User: What is the target, and where does the binder sit?

Advisor: The target is mitochondrial rRNA methyltransferase 2 from Osteoglossocephalai. A 66-residue minibinder lays two helices across a mostly helical patch and a neighbouring loop. All structures and binding outcomes here are predictions, with no measurements behind them.

User: The target sequence is: MWMFSLQRRYLHSSLCLMKKLKGKTPAEQRWLRRQLKDPYVKASQVQNFRCRSAFKLLEIDDKFRLLQPGYTVVDCGAAPGAWSQVAVQRVNSDVTDPELPRGMVVGIDLLNIPPLDGAHFLSSCDVTDPATHAKLLELLPHGKAHVILSDMAPNASGFREMDHEKLITMCLSLIDLAEKILQPQGSLLCKYWDGILAHKLQETLSSVFSSVRTLKPDSSRKDSAERYFLARMYRRPIK

The starting binder is: NESAADKKKRYAEYKKEHKELDKAHKRKIAAVEAQGDSPASDQRKMQLHLQDAPQLIALVNKYLFQ

Predicted starting complex, target first:
Amino acid sequence: MWMFSLQRRYLHSSLCLMKKLKGKTPAEQRWLRRQLKDPYVKASQVQNFRCRSAFKLLEIDDKFRLLQPGYTVVDCGAAPGAWSQVAVQRVNSDVTDPELPRGMVVGIDLLNIPPLDGAHFLSSCDVTDPATHAKLLELLPHGKAHVILSDMAPNASGFREMDHEKLITMCLSLIDLAEKILQPQGSLLCKYWDGILAHKLQETLSSVFSSVRTLKPDSSRKDSAERYFLARMYRRPIK
Amino acid sequence: NESAADKKKRYAEYKKEHKELDKAHKRKIAAVEAQGDSPASDQRKMQLHLQDAPQLIALVNKYLFQ
Repeated sequence: MWMFSLQRRYLHSSLCLMKKLKGKTPAEQRWLRRQLKDPYVKASQVQNFRCRSAFKLLEIDDKFRLLQPGYTVVDCGAAPGAWSQVAVQRVNSDVTDPELPRGMVVGIDLLNIPPLDGAHFLSSCDVTDPATHAKLLELLPHGKAHVILSDMAPNASGFREMDHEKLITMCLSLIDLAEKILQPQGSLLCKYWDGILAHKLQETLSSVFSSVRTLKPDSSRKDSAERYFLARMYRRPIK
Repeated sequence: NESAADKKKRYAEYKKEHKELDKAHKRKIAAVEAQGDSPASDQRKMQLHLQDAPQLIALVNKYLFQ
């Protein structure tokens, strides 16, 4: 049964692959074919992730292609490093394919993040702290990133409404980070919990991104309030 | 450790101040929209969202991150 499920996914992925290859270089086409074609490689990658949240980013990136070889990615709330593992694979920051551009992955967390080949971690760092922003500006190529990722969550308070509003404001603080480090046309992907302030976050993202979508990955539990905003085509306000 | 009742009280105080902050923000946005749609009015609304977001963040930090 498990092998039949993987084979069906592989066949479906082959049909989607033809659409995804349009407009790609030969090196990019070879890379895409490897990532999507081998069910045993895909199953092995899934088994090696540090936590199950990696599946949510894999699902989103398979559909929207936020992460490409050569991209610089900042992973906010990165501990234990599961989204960083996905990003390293997708941007080629470990140079698994020497024919593709080398990307960069920087993970940030208040917690310690276990080392990961192909990633640079700012452990014990607060993403809202100007000192952390200064470290990022020095580390990032030209002080810029293509993508900001956030799987951050506050400690549970026992009150859903309070936790919702806490997470919304943590996500709002990423707009300040984006002003400093997100390149024009860059993307932001952030986890939030649905609730009364979700529209406030969406409106504020829409003021600086040309496209904002709400996402509910299939790998999220159906009864959870967990959602993602995918904000694309970053634009700075004109003075 | 804070009791559930104390958390509810802090949240209620926060909601009162949040309502006033939201009213002020909506009033500013409405004033810009009353001047018509233009690239200049879009830029002013963008600036208002960016200016007012730190006020909401500060309010949440004051009451909800304890």

Is A5E bad news for binding?

Advisor: It is predicted to be neither good nor bad. Binder position 5, in the first helix, makes no lasting target contact as alanine or glutamate. The starting binder remains the working design.

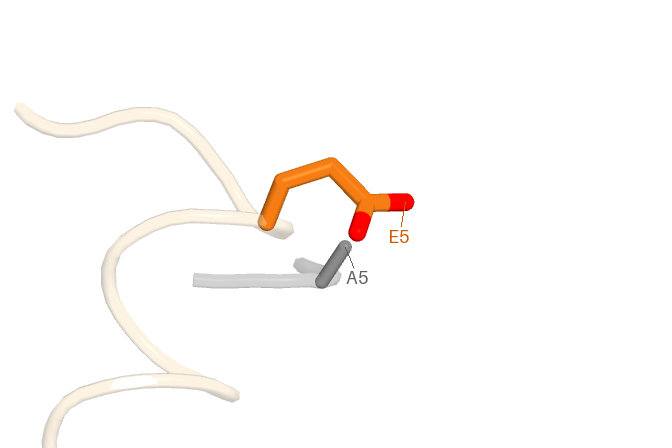
A5E, with the old side chain gray and the new one orange; target residues, blue in close-ups, are too distant to appear. Only one of the repeated predictions is pictured each time, with dashes for its possible hydrogen bonds; the discussion ignores those that don't recur across predictions.

User: Suppose E20A is introduced. What happens?

Advisor: Probably little change in binding, so it is not kept. Neither side chain engages the target from this first-helix position.

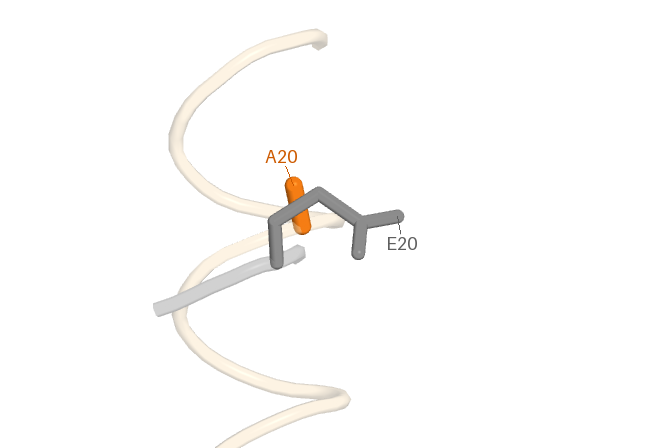
E20A, with no target residue near enough to draw.

User: Would you expect K8Y to help?

Advisor: No, predicted engagement seems unaffected, and K8 stays. Lysine and tyrosine both rest against the target's loop residue F159, so an aromatic ring apparently adds little to what lysine's hydrocarbon stem supplies.

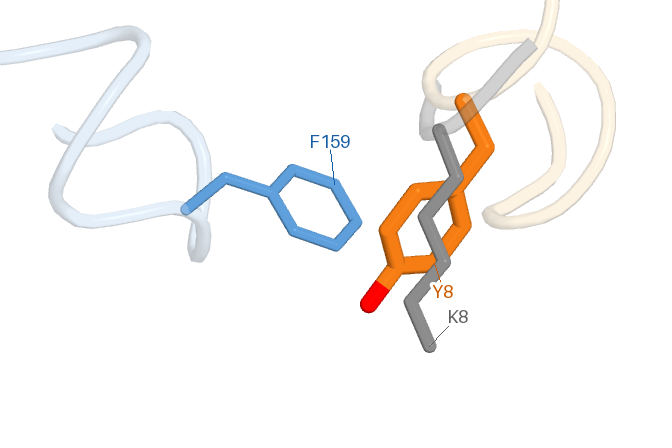
K8Y beside target F159.

User: After Y11F, does binding go down?

Advisor: Yes, predicted binding goes down. The binder's Y11, in the first helix, lies against target E161, M162 and E165 and hydrogen-bonds to E165. Phenylalanine keeps the ring but lacks the hydroxyl, and the variant has no reliable placement on the target. That suggests the hydrogen bond matters, and Y11 stays.

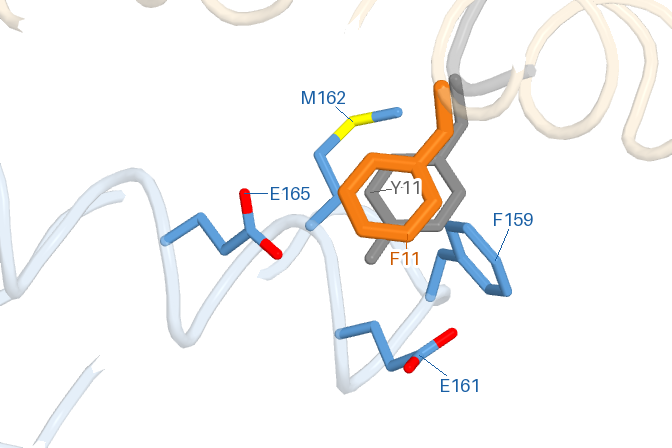
Y11F among target F159, E161, M162 and E165.

User: Is L56Y bad news?

Advisor: Yes, predicted binding is far worse. The binder's L56, in the second helix, only grazes target T169, L172 and K200, yet with tyrosine the binder finds no convincing fit. The larger, stiffer side chain may lack room, so leucine remains.

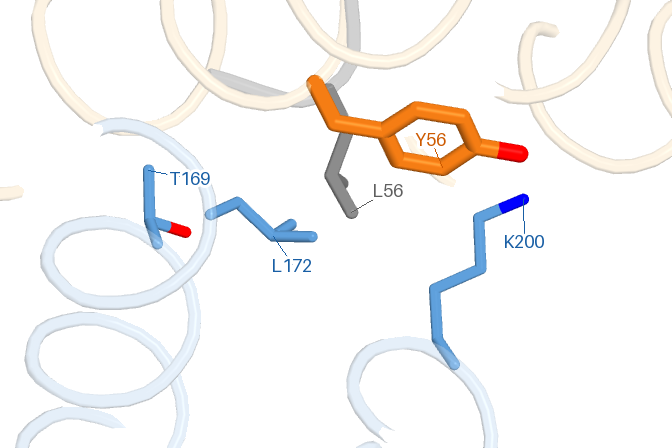
L56Y near target T169, L172 and K200.

User: What would happen with K15F?

Advisor: Binding would probably weaken sharply. The binder's K15 forms a salt bridge from the first helix to target E165, while the variant cannot be placed reliably. The cost could come from losing the charge pair, putting a bulky nonpolar ring beside an acid, or both. K15 stays.

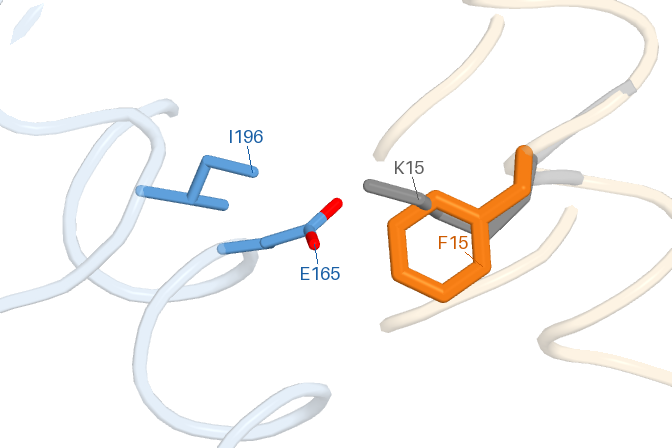
K15F overlaid on the earlier pose, with target E165 and I196.

User: Should L50G and L64V together help?

Advisor: No, they are expected to hinder engagement, and neither is kept. In the second helix, binder L50 touches target V208 and P237, while binder L64 meets target M162 and K166 and hydrogen-bonds to K166 through its backbone. The variant's placement is uncertain. Both edits remove nonpolar surface, and glycine can loosen a helix, but their effects cannot be separated.

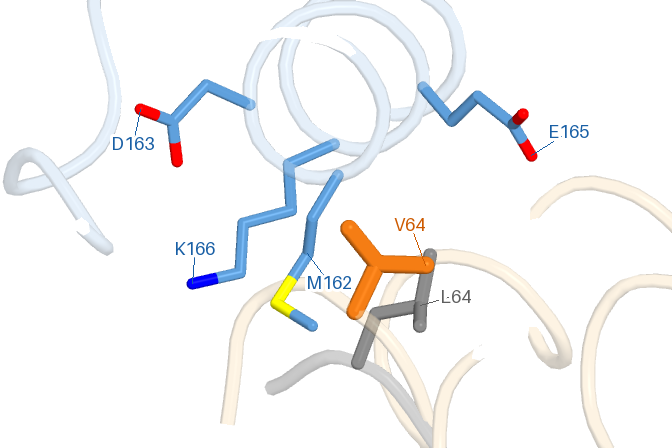
L64V overlaid on the earlier pose, with target M162, D163, E165 and K166.

User: Does binding drop after K7N with Y11R?

Advisor: Yes, it is predicted to drop steeply. Binder K7 hydrogen-bonds to the backbone of target S157 and leans on F159, and the shorter asparagine may not reach. Arginine at binder position 11 could in principle pair with the target's acids, but it gives up tyrosine's ring and hydroxyl. No dependable arrangement emerges, and neither edit can be blamed alone. Both are dropped.

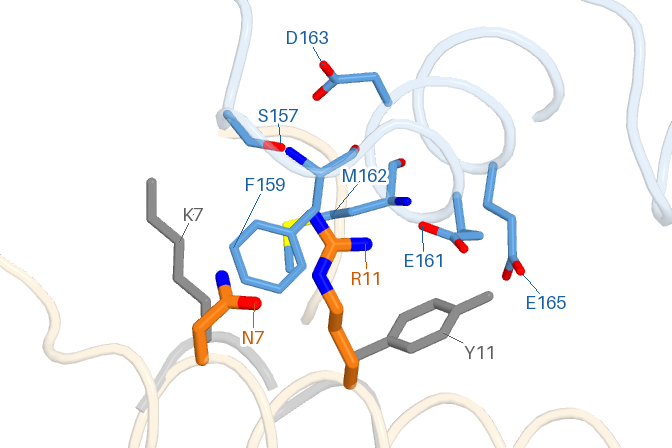
K7N and Y11R overlaid on the earlier pose, with target residues including S157, F159, M162 and E165.

User: Is A4D bad news?

Advisor: No, it is good news for predicted binding. Near the binder's N-terminus, alanine only brushes target F159, whereas aspartate settles against it. An acid can also stabilize the start of a helix, which may contribute. A4D joins the working design.

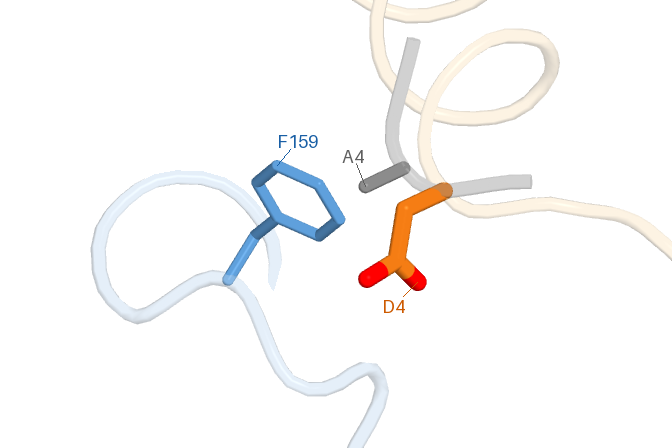
A4D beside target F159.

User: Suppose K9R and Q51E are added. What happens?

Advisor: Binding would likely improve greatly. Neither position 9 in the first helix nor 51 in the second holds a target contact, before or after. Elsewhere, though, binder D52 gains a salt bridge to target K200, and binder A53 comes against target L172. The effect seems indirect, perhaps a shift in how the second helix sits, and this variant cannot say which edit is responsible. Both are carried forward.

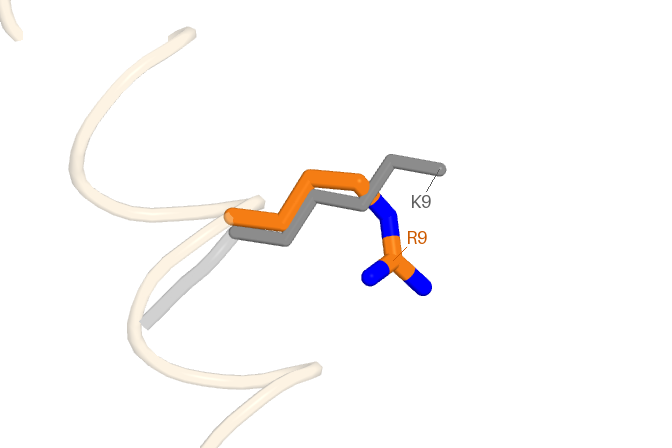
K9R, with no target residue close enough to show.

User: Would you expect Y14R to help?

Advisor: No, it should severely hinder engagement in the predictions. Binder Y14, in the first helix, both presses on target E165 and hydrogen-bonds to it. With arginine, the binder has no trustworthy placement. Opposite charge is apparently no substitute for tyrosine's shape and hydroxyl, so Y14 stays.

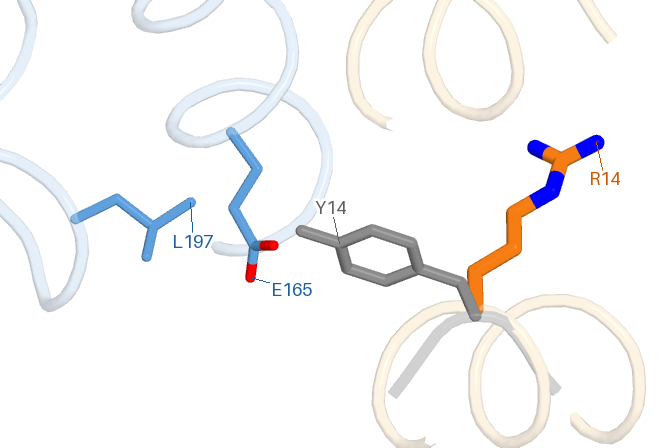
Y14R overlaid on the earlier pose, with target E165 and L197.

User: After H49E and F65L, does binding go down?

Advisor: Yes, modelled binding falls a long way, and both are discarded. Binder H49, in the second helix, lies against target E203, where glutamate could be repelled. Binder F65, in the terminal loop, covers target K166 and M170, which leucine may do less well. These remain guesses, since the edits come together and the variant's position is unresolved.

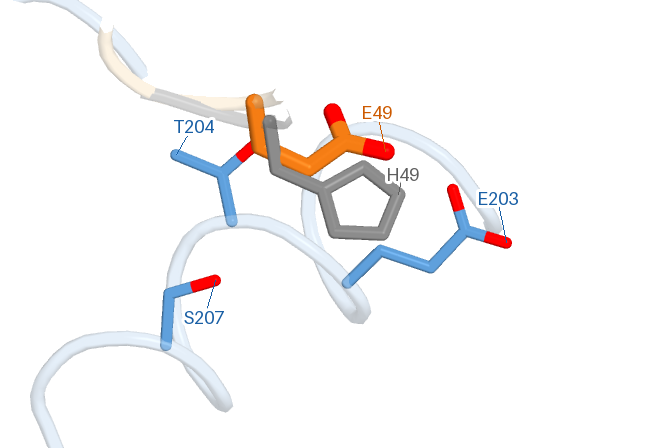
H49E overlaid on the earlier pose, with target E203, T204 and S207.

User: Is P54H bad news?

Advisor: No, predicted binding improves. Proline makes no lasting target contact, while histidine hydrogen-bonds to target D176. Binder M46 also gains contact with target V208, and binder H49 moves from target E203 to S207. Both the new bond and the removal of a proline from the second helix may help. P54H enters the working design.

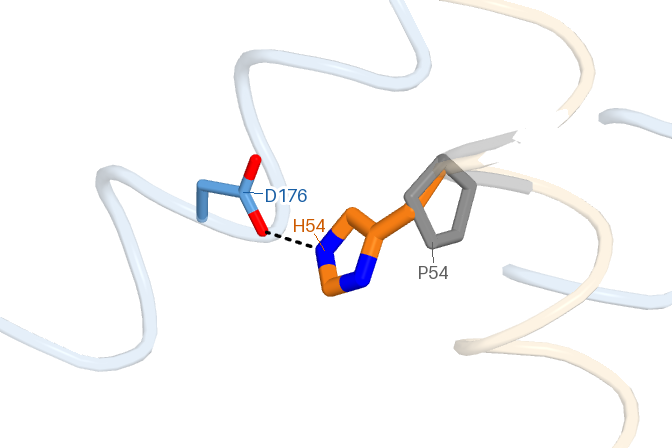
P54H beside target D176.

User: What would H18G do?

Advisor: Probably very little to binding. Binder H18, in the first helix, only skims target L197 and K200. Glycine gives that up, and binder L56 loses contact with target K200, apparently at little cost. H18 stays.

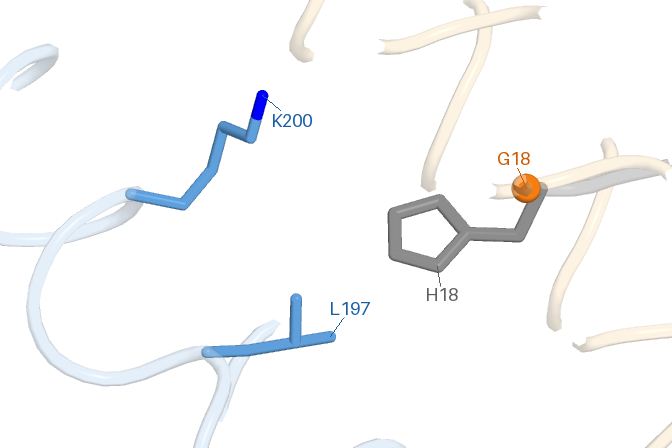
H18G near target L197 and K200.

User: Would you expect I57T to help?

Advisor: No, it is predicted to hinder engagement. Binder I57, in the second helix, nestles against target T169, L172 and S173. The smaller, more polar threonine hardly reaches T169 and L172, suggesting that this spot needs nonpolar bulk. I57 is retained.

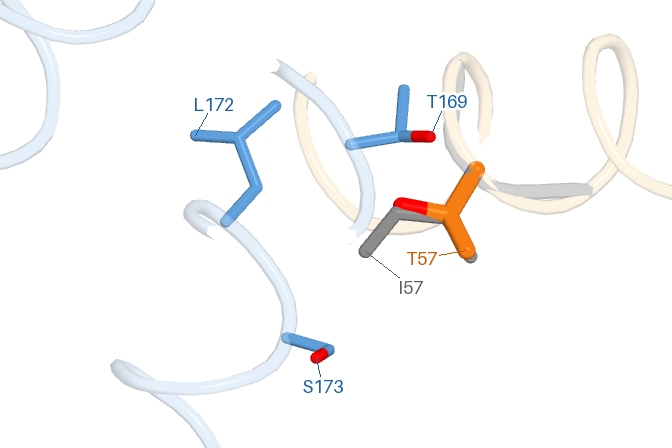
I57T facing target T169, L172 and S173.

User: Does binding fall after the reversal R9K?

Advisor: No, predicted binding stays level, and the working design keeps R9. Neither residue has a steady target partner. Since arginine seems dispensable here, Q51E is the likelier source of the earlier joint gain.

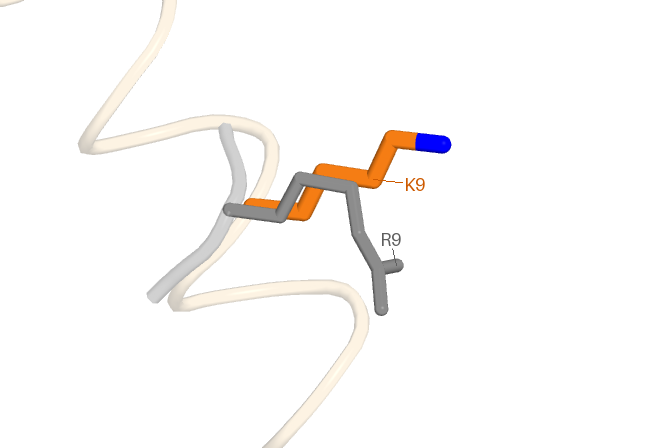
R9K, with no target residue within drawing range.

User: Is H18L bad news?

Advisor: Neither good nor bad, by prediction, so it is not adopted. Leucine rests on target L197, and binder L56 shifts from target K200 to L197, but binder K15 loses its salt bridge to target E165. Gains and losses may cancel. This also hints that the lost bridge alone does not explain K15F.

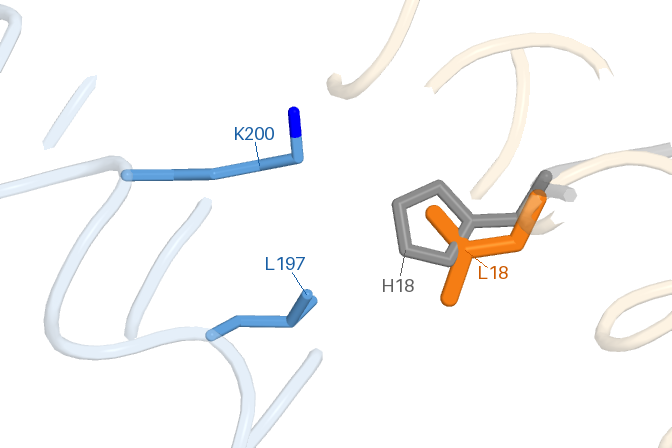
H18L near target L197 and K200.

User: Which design is best overall?

Advisor: The one carrying A4D, K9R, Q51E and P54H, which has a confidently modelled interface and is predicted to bind far better than the start.

Its sequence is: NESDADKKRRYAEYKKEHKELDKAHKRKIAAVEAQGDSPASDQRKMQLHLEDAHQLIALVNKYLFQ

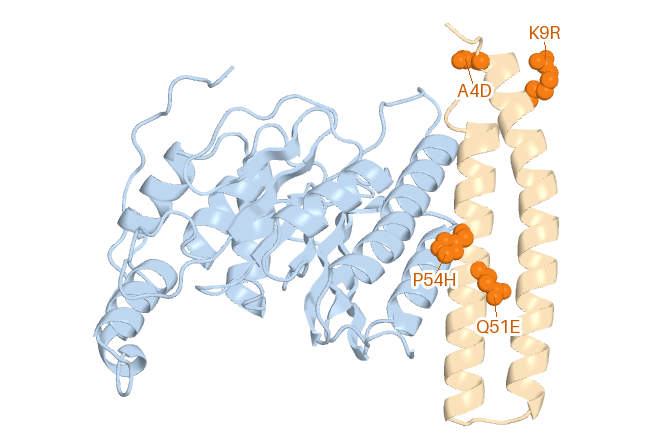
The final complex, with the target pale blue, the binder pale orange and side chains that differ from the start as orange spheres.

User: What does this target want from a binder?

Advisor: On the binder's first helix, the predictions favor tyrosines at 11 and 14 that hydrogen-bond to target E165, with lysine at 15 alongside. Binder K7 and K8 meet the target loop at S157 and F159. Aspartate is favored at binder position 4, although its F159 contact does not persist in the final model.

On the second helix, they favor leucine at 56 and isoleucine at 57 against the target surface around T169, and histidine at 54 reaching target D176. Glutamate at binder position 51 probably helps indirectly, while binder D22 and D52 pair with target K200. Binder H49, L50, L64 and F65 flank this region and seem worth keeping, though the evidence for them, as for K7, comes from paired edits.

The predictions argue against replacing either tyrosine, putting an aromatic ring at binder position 15 or 56, or making 57 smaller and polar. They are largely indifferent to the single edits at binder positions 5, 8, 9, 18 and 20.